# Side-chain changes in a nanobody modelled against a DUF3224 protein

The starting design was a 116-residue nanobody set against a largely β-strand surface of its target, a DUF3224 domain-containing protein from Verrucomicrobiae (possibly one domain of it). All structures and binding effects described here were predicted computationally, and none was measured.

Target sequence: MAIQLTSPDGFGLLEITKVQHEGEFTLVNMQGIVERYGFVKLTHEYEHVSEEMHGGTISGIGEAVLDHGDVVSSPLMGTFSRKGSKMKGFYTDFVTYGDMKFVTTEVDLITKKAELSFWSLQ

Starting nanobody: EVQLVESGGGQVETGGSLRLSCQASGSFSSILAMAWFRQRPGKEREFVATIAIKRGYATYGSSVKGRFTISRDNAKSTVYLQMNSLKPEDTAVYYCYALLRGAESWGQGTQVTVSS

Predicted structure:
Amino acid sequence: MAIQLTSPDGFGLLEITKVQHEGEFTLVNMQGIVERYGFVKLTHEYEHVSEEMHGGTISGIGEAVLDHGDVVSSPLMGTFSRKGSKMKGFYTDFVTYGDMKFVTTEVDLITKKAELSFWSLQ
Amino acid sequence: EVQLVESGGGQVETGGSLRLSCQASGSFSSILAMAWFRQRPGKEREFVATIAIKRGYATYGSSVKGRFTISRDNAKSTVYLQMNSLKPEDTAVYYCYALLRGAESWGQGTQVTVSS
Repeated sequence: MAIQLTSPDGFGLLEITKVQHEGEFTLVNMQGIVERYGFVKLTHEYEHVSEEMHGGTISGIGEAVLDHGDVVSSPLMGTFSRKGSKMKGFYTDFVTYGDMKFVTTEVDLITKKAELSFWSLQ
Repeated sequence: EVQLVESGGGQVETGGSLRLSCQASGSFSSILAMAWFRQRPGKEREFVATIAIKRGYATYGSSVKGRFTISRDNAKSTVYLQMNSLKPEDTAVYYCYALLRGAESWGQGTQVTVSS
């Protein structure tokens, strides 16, 4: 039985600014506008955990600068699946002053675009 | 789908002011946020300012904070960038941007030139 998600609480679109392979890891830097958080810089570190490279784990961090210069950061961790150039990620993050979100992403290494949706977890 | 048209660019002396406008057409009610980006000669495009359409909350890039103000007029489907205390390093093509759910839109850009 699959869990059905409601409409996302927020949405973002980012562009990929760098892709870097380091051993078994792929690092993807992205930036763009995300609802609630403004201009966000996001790093995903993908580690493939299967020989077929169908998926693995994500770690990373998001950062945004708020109106009064306060920096919000959000370490994140979860999993991804991959089909060709597209990586679909599923993770939680914890924003510096207490927000916790479930996040889905779709990162496309060919188009250099990433879609982000999030749901607030209390 | 949304189309964006910038206006208000031009040439101004150091210390001067300009006001850019970006009028959205099409499904304005579907816009979540609007923003300005700029591309300085020989540089990558950089974030300038953004405003959430529903809440009106605005944030700014560090190089323009305190000098530029983003605002919106939802009745006119328009956002503005008031640029004060302009410097030669503000010379760039300025692009309007709109975030929608599942889409984005970019304007064609408007040139701002700040002379010494």

Residues are numbered sequentially along each chain, not by an antibody scheme.

In the starting model, Leu99 of the binder's CDR3 lay across target Phe11, Gly12, Leu13 and Ile33. Binder Ala35, Phe37, Phe47, Thr50 and Tyr97 also gathered around target Ile33, and both phenylalanines reached target Phe39. Binder Leu32 and Arg101 rested on target Phe11, while Tyr57 and Thr59 of CDR2 met target Asp67 and Leu66. Salt bridges joined binder Arg45, Arg101 and Glu104 to target Glu15, Glu35 and Lys113, respectively.

Every change was made in the binder, and each variant was compared with its parent, the best design up to that point.

## 1. Positions 57, 58 and 99

Changing Tyr57 to Ser, Ala58 to Val and Leu99 to Ile gave a much poorer predicted binder. The model could not place it confidently, so its contacts are unknown. Isoleucine is as hydrophobic as leucine but branches nearer the backbone, which may have spoiled the fit between target Phe11 and Ile33. Serine also removed the ring that had leaned on target Asp67.

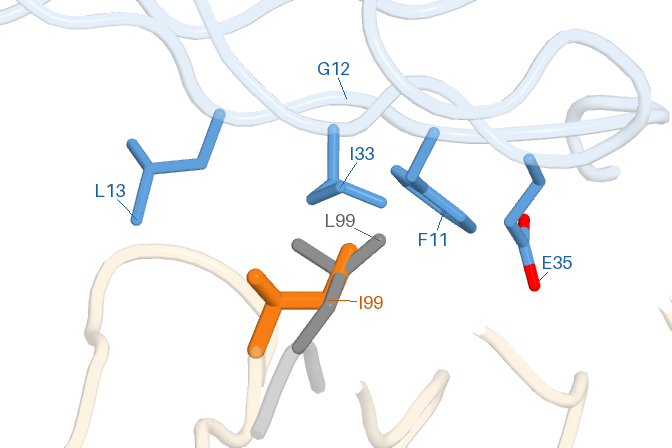
Leu99 to Ile near target Phe11, Leu13 and Ile33, with the old side chain gray, the new one orange and target residues blue. These views use one predicted model apiece and draw its polar contacts as dashes; only those that persist from model to model count as bonds in the text.

## 2. Positions 59 and 99

With Thr59 to Asp and Leu99 to Val, the nanobody was predicted to bind far more weakly. No reliable pose emerged. Valine may have been too short to span target Phe11, Leu13 and Ile33, while aspartate put a charge where threonine had touched the hydrophobic target Leu66.

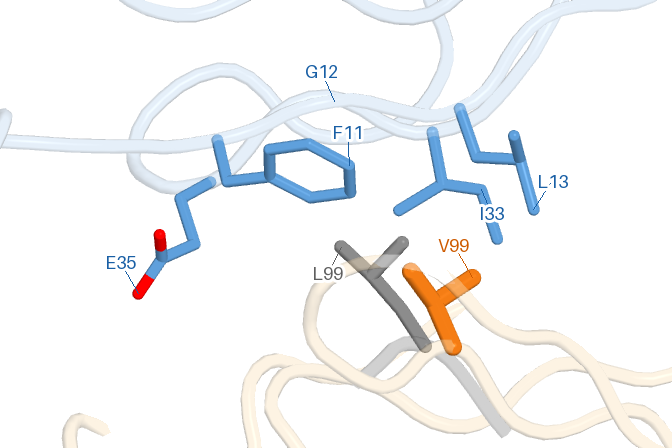
Leu99 to Val beside target Phe11, Gly12, Leu13 and Ile33.

## 3. Positions 33, 50 and 101

Ala33 to Ser, Thr50 to Val and Arg101 to Tyr made binding less likely, by the model. Ser33 and Val50 roughly preserved the earlier contacts. Tyr101 stayed on target Phe11 but could not form the salt bridge to target Glu35. Elsewhere, binder Ala35 and Tyr57 lost their packing on target Ile33 and Asp67, so the decline could not be assigned to one change.

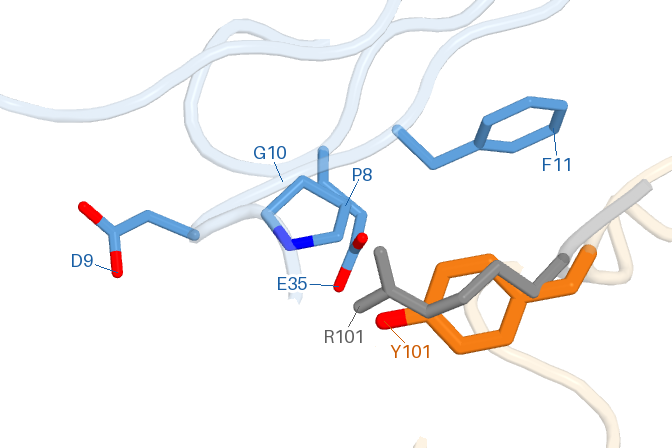
Arg101 to Tyr near target Phe11 and Glu35.

## 4. Positions 50, 59, 100 and 101

A variant combining Thr50 to Tyr, Thr59 to Ser, Leu100 to Trp and Arg101 to Trp was a far poorer predicted binder. Tyr50 added a hydrogen bond to the backbone of target Arg36, and Ser59 still met target Leu66. Trp100, like leucine, only grazed target Phe11. Trp101 spread over target Pro8, Gly10 and Phe11 but gave up the bridge to target Glu35. These contacts did not explain so large a fall.

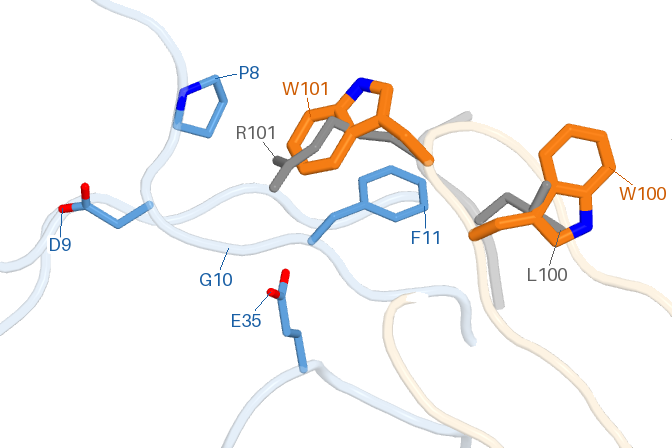
Arg101 to Trp and Leu100 to Trp near target Pro8, Gly10, Phe11 and Glu35.

## 5. Positions 97 and 104

Tyr97 to Phe together with Glu104 to Leu left the nanobody much less likely to bind, by the model. Its placement was uncertain. Phenylalanine removed only the hydroxyl from a ring that had packed on target Ile33. Leucine might have suited target Leu13 but could not pair with target Lys113, making the missing charge a plausible, untested cause.

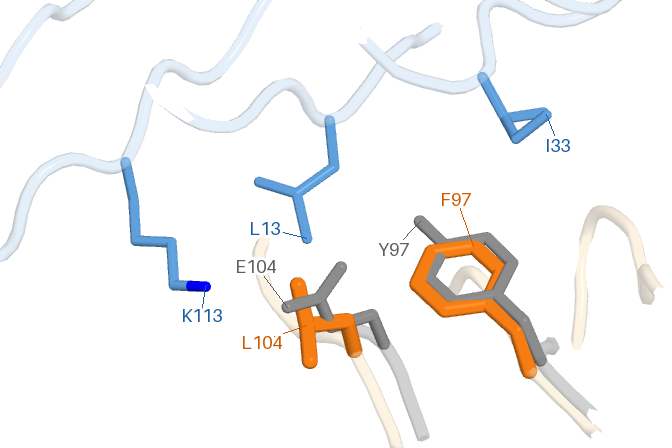
Glu104 to Leu and Tyr97 to Phe beside target Leu13, Ile33 and Lys113.

## 6. Positions 32, 99 and 101

The variant with Leu32 to His, Leu99 to Met and Arg101 to Met was predicted to bind more weakly. His32 retained contact with target Phe11 and Glu35. Flexible, unbranched Met99 covered the same patch as leucine and also reached target Glu35. However, Met101 kept only the packing on target Phe11, without a salt bridge, and binder Tyr57 and Thr59 lost their hold on target Asp67 and Leu66. Those losses may have outweighed the extra reach.

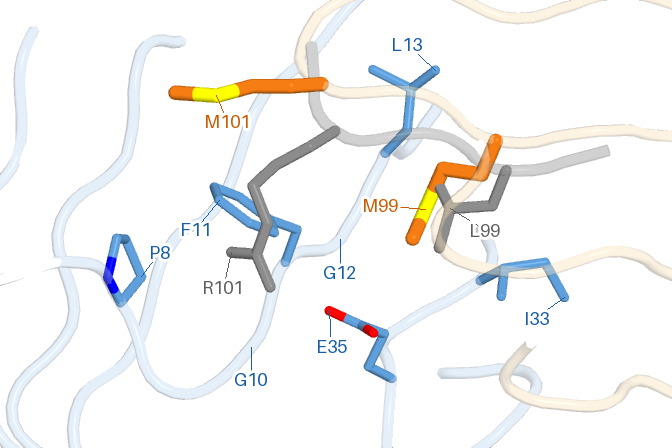
Leu99 to Met and Arg101 to Met near target Phe11, Leu13, Ile33 and Glu35.

## 7. Positions 32, 99 and 103

Predicted binding was far weaker after Leu32 to Arg, Leu99 to Phe and Ala103 to Trp. The model settled on no convincing arrangement. All three positions had bordered target Phe11, alanine only loosely, and enlarging them together may have overcrowded that surface.

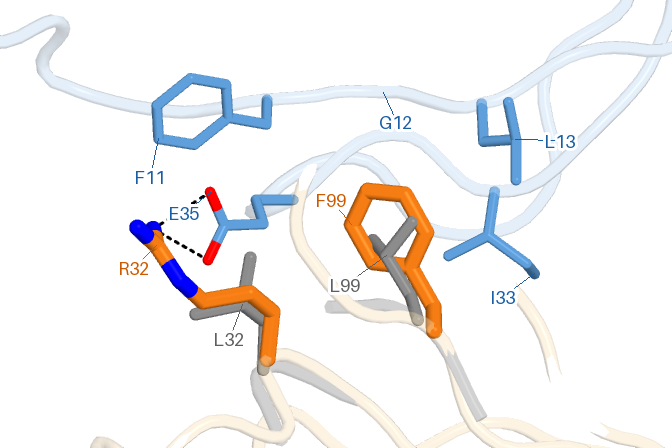
Leu99 to Phe and Leu32 to Arg near target Phe11, Ile33 and Glu35.

## 8. Positions 32, 55, 58 and 99

Leu32 to Met, Arg55 to Gln, Ala58 to Ile and Leu99 to Trp produced a much poorer predicted binder. There was no dependable pose to inspect. Binder Arg55 and Ala58 had made little contact, so suspicion fell on the rigid tryptophan ring, which may not have fitted where leucine lay over target Gly12.

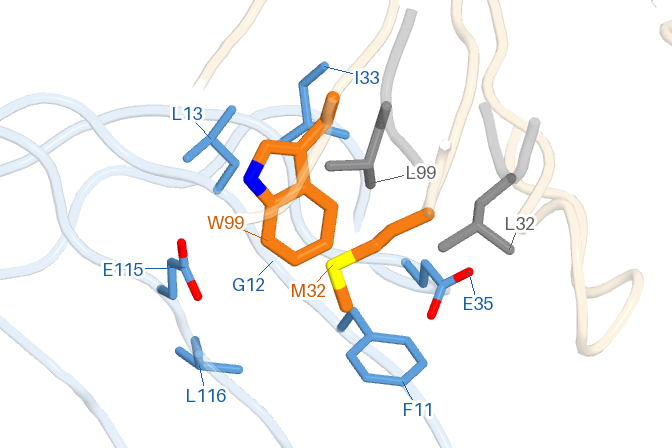
Leu99 to Trp and Leu32 to Met near target Phe11, Gly12, Leu13 and Ile33.

## 9. Positions 55, 57, 59 and 99

By the model, a variant carrying Arg55 to Trp, Tyr57 to Leu, Thr59 to Trp and Leu99 to Phe was far less likely to bind. As with the earlier aromatics at binder position 99, the pose was unresolved. The CDR2 changes also reshaped the surface facing target Leu66 and Asp67, and either region could have been responsible.

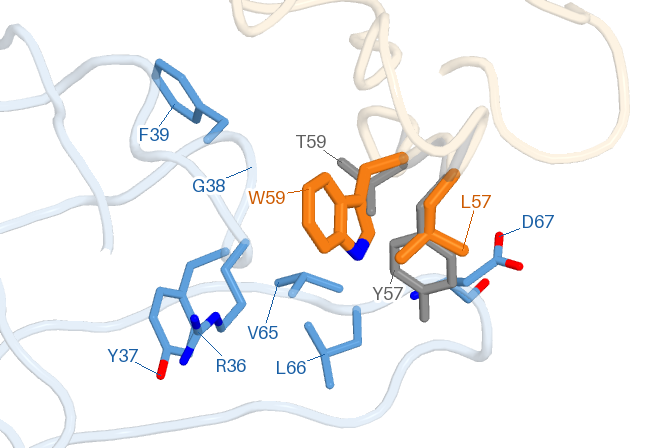
Thr59 to Trp and Tyr57 to Leu, laid onto the parent's pose, near target Leu66 and Asp67.

## 10. Positions 50 and 101

Thr50 to Phe with Arg101 to Gly was predicted to weaken binding greatly. The complex could not be modelled with confidence. Glycine removed the side chain that had engaged target Phe11 and Glu35. Phenylalanine added bulk against target Ile33 and Gly38, although tyrosine had found room there in variant 4.

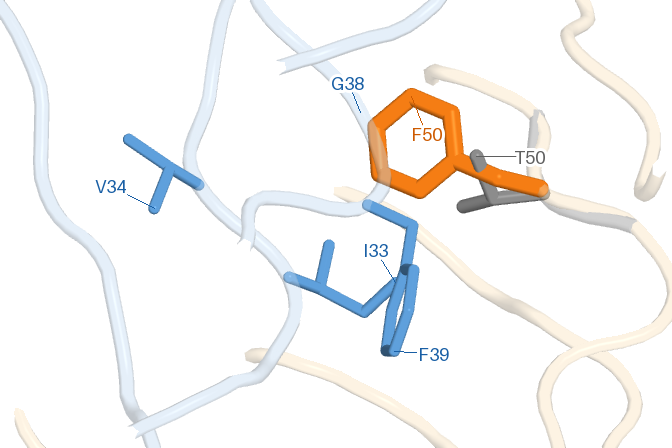
Thr50 to Phe, laid onto the parent's pose, beside target Ile33, Gly38 and Phe39.

## 11. Positions 35, 50 and 102

Ala35 to Pro, Thr50 to Arg and Gly102 to Arg yielded a far poorer predicted binder. No trustworthy pose was found. Proline can disrupt a β-strand, and Arg50 brought charge toward the hydrophobic target Ile33, so both were plausible liabilities. Gly102 had only brushed target Phe11 and Glu115, and the effect of replacing it could not be separated.

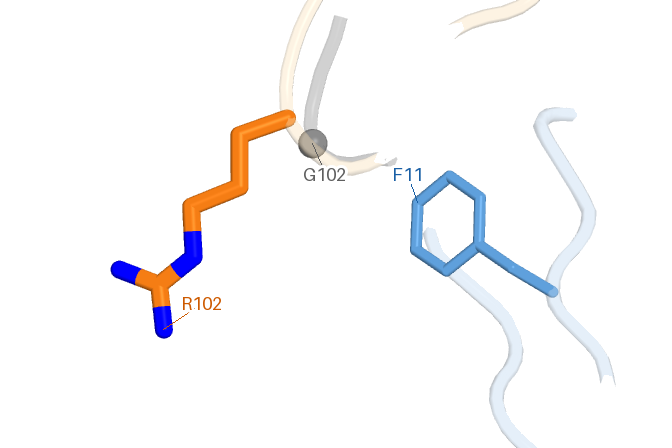
Gly102 to Arg, laid onto the parent's pose, near target Phe11.

## 12. Positions 101 and 102

With Arg101 to Tyr and Gly102 to Arg, the nanobody was predicted to bind more tightly. Tyr101 kept the packing on target Phe11 while losing the bridge to target Glu35. Arg102 now lay against the same ring and formed a salt bridge with target Glu115, so CDR3 had traded acidic partners and gained packing. Each change had appeared in a poorer variant (3 and 11), suggesting that they complemented each other or had been masked by accompanying changes. This variant became the parent.

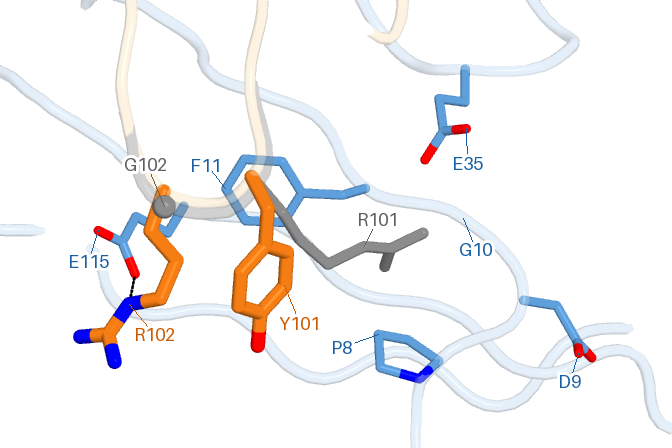
Arg101 to Tyr and Gly102 to Arg near target Phe11, Glu35 and Glu115.

## 13. Positions 99 and 101

Leu99 to Val and Tyr101 to Asn made the new parent much less likely to bind, by the model. The resulting pose was unreliable. Both changes shortened side chains that had covered target Phe11, and asparagine was also more polar, so the hydrophobic contact was probably eroded.

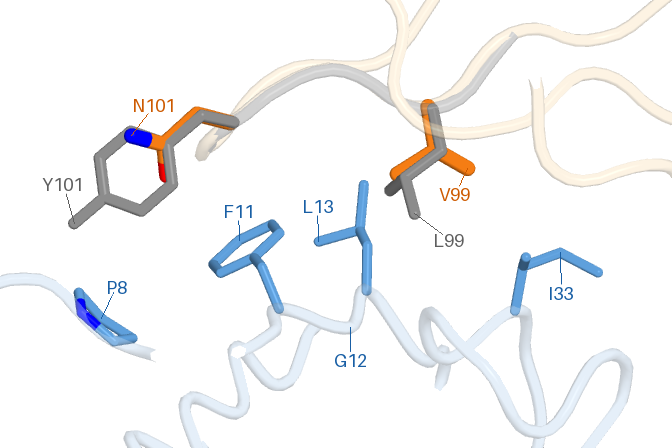
Leu99 to Val and Tyr101 to Asn near target Phe11, Leu13 and Ile33.

## 14. Positions 33, 57 and 58

The combination of Ala33 to Val, Tyr57 to Pro and Ala58 to Thr was a better predicted binder. Alanine had scarcely reached target Ile33, whereas Val33 packed on it and on target Glu35, probably filling spare room. Tyr57 had by now only skimmed target Asp67, and proline rested on target Arg36 instead. Thr58 remained peripheral, and binder Thr50 lost contact with target Ile33. All three changes were carried forward.

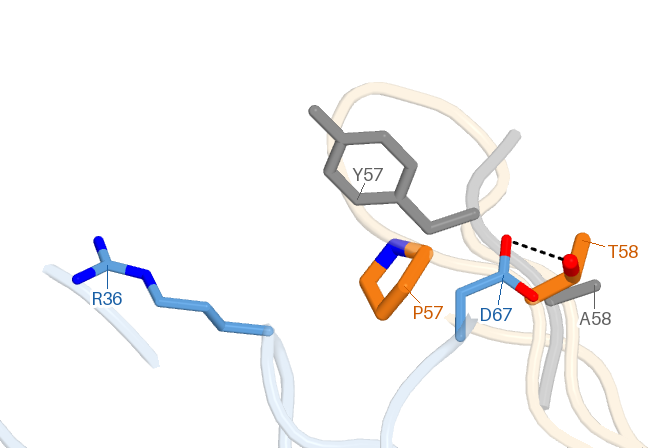
Tyr57 to Pro and Ala58 to Thr near target Arg36 and Asp67.

## 15. Positions 32, 58, 102 and 104

Far weaker binding was predicted for Leu32 to Arg, Thr58 to Met, Arg102 to Ala and Glu104 to Ser. Arg32 gained a salt bridge with target Glu35 but left target Phe11, and Met58 stayed marginal. Ala102 and Ser104 lost the bridges to target Glu115 and Lys113, along with most of their packing on target Phe11 and Leu13. The new charge pair apparently could not compensate.

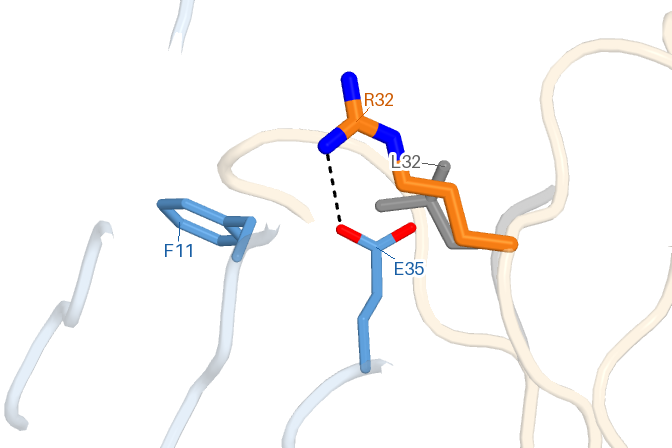
Leu32 to Arg beside target Phe11 and Glu35.

## 16. Positions 52, 56, 57 and 58

Ala52 to Asp, Gly56 to Asp, Pro57 to Tyr and Thr58 to Ala gave a variant predicted to bind more tightly. The last two changes restored the starting residues, and Tyr57 now packed on both target Arg36 and Asp67. Asp52 hydrogen-bonded to the backbone of target Arg36, despite lying near the like-charged target Glu35. Asp56 made no stable contact, and Ala58 hardly any.

The unchanged binder Arg55 joined the interface, pairing with target Glu35, packing on target Arg36 and hydrogen-bonding to the backbone of target Asp9. The aspartates may have helped position it, and its charge may have eased the repulsion. This variant became the parent.

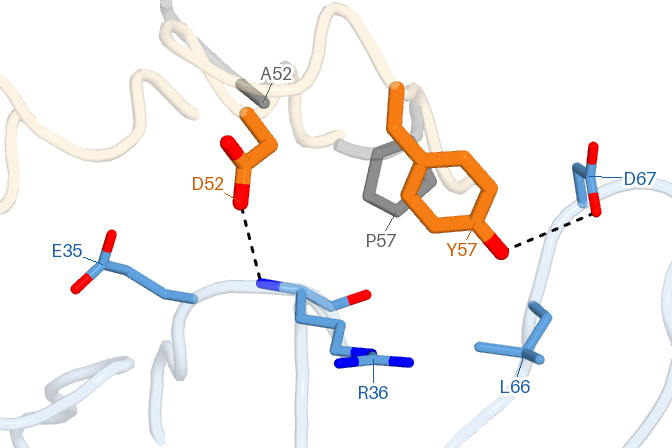
Pro57 to Tyr and Ala52 to Asp near target Glu35, Arg36 and Asp67.

## 17. Positions 50, 54 and 99

After Thr50 to Asp, Lys54 to Glu and Leu99 to Met, the design was a much poorer predicted binder. Met99 reproduced leucine's contacts, and binder Phe47 regained target Ile33. Asp50 exchanged packing on target Gly38 for a hydrogen bond to the backbone of target Phe39. Glu54 lost lysine's faint contact with target Asp9, and binder Arg55 lost its hydrogen bond there. Extra negative charge facing an acidic, partly hydrophobic surface was a plausible cause.

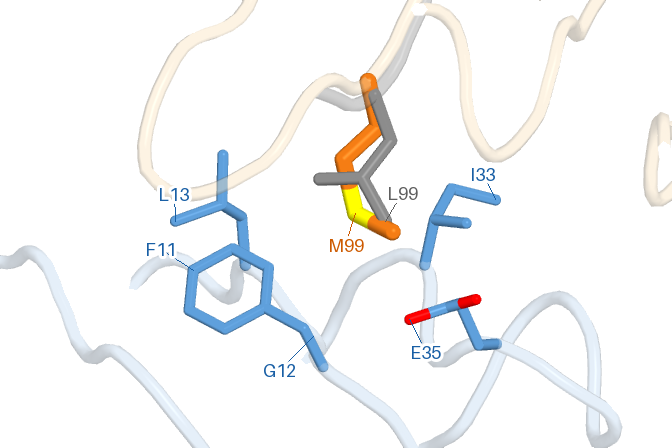
Leu99 to Met beside target Phe11, Gly12, Leu13 and Ile33.

## 18. Positions 52 and 101

Asp52 to Tyr with Tyr101 to Glu was far less likely to bind, by the model. Tyr52 packed on target Glu35 and Arg36 and hydrogen-bonded to the target backbone from Arg36 to Gly38. Binder Phe47 and Thr59 also gained contacts. However, binder Arg55 lost its links to target Asp9 and Glu35, and binder Thr50 left target Gly38. Glu101 still touched target Phe11 but placed an acid where arginine had once paired with target Glu35. The lost links and unfavorable charge may have outweighed the gains.

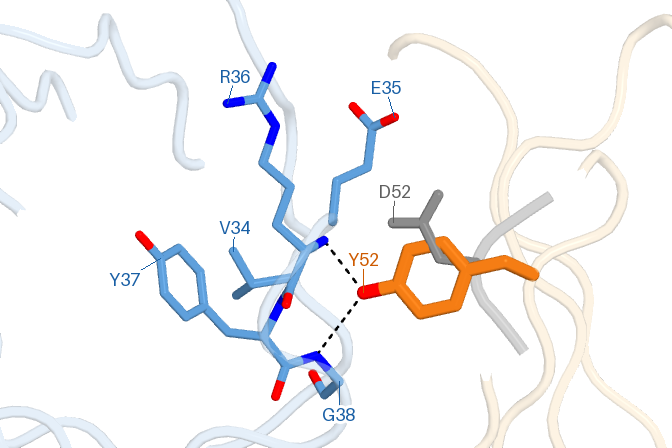
Asp52 to Tyr near target Glu35, Arg36, Tyr37 and Gly38.

## The final design

Variant 16 was the best overall, with a confidently modelled interface and much tighter predicted binding than the start. Its net changes were Ala33 to Val, Ala52 to Asp, Gly56 to Asp, Arg101 to Tyr and Gly102 to Arg.

Final nanobody: EVQLVESGGGQVETGGSLRLSCQASGSFSSILVMAWFRQRPGKEREFVATIDIKRDYATYGSSVKGRFTISRDNAKSTVYLQMNSLKPEDTAVYYCYALLYRAESWGQGTQVTVSS

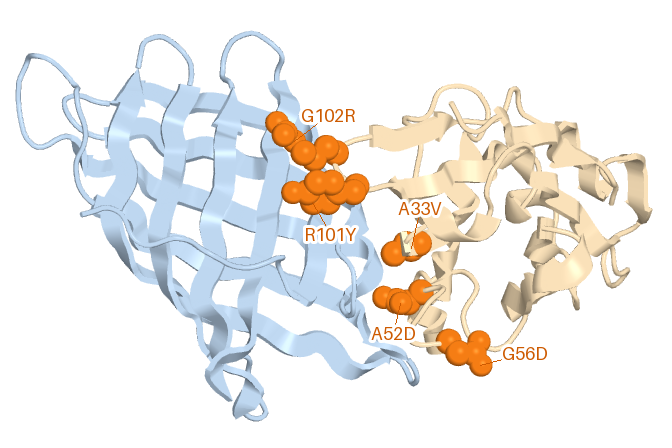
The final complex, with the target pale blue, the binder pale orange and side chains that differ from the start as orange spheres.

## What the predictions favor

No change was tested alone, so these preferences are inferences. The predictions favored hydrophobic cover over target Phe11, Leu13, Ile33 and Phe39: leucine at binder positions 32 and 99, valine at 33, and aromatic rings at 37, 47, 97 and 101. Every variant replacing binder Leu99 was a poorer predicted binder, and only those with methionine kept a confident pose.

Around that center, the predictions favored complementary charges, with binder Arg102 against target Glu115, binder Glu104 against target Lys113, and binder Arg55 against target Glu35. In CDR2, they favored threonine at 50 and 59, aspartate at 52 bonding to the backbone of target Arg36, and tyrosine at 57 spanning target Arg36 and Asp67.

The changes to avoid, by the model, were β-branched or aromatic residues at binder position 99, bulk or charge at 50, acids at 54 or 101, and new contacts gained at the expense of the packing and salt bridges around target Phe11.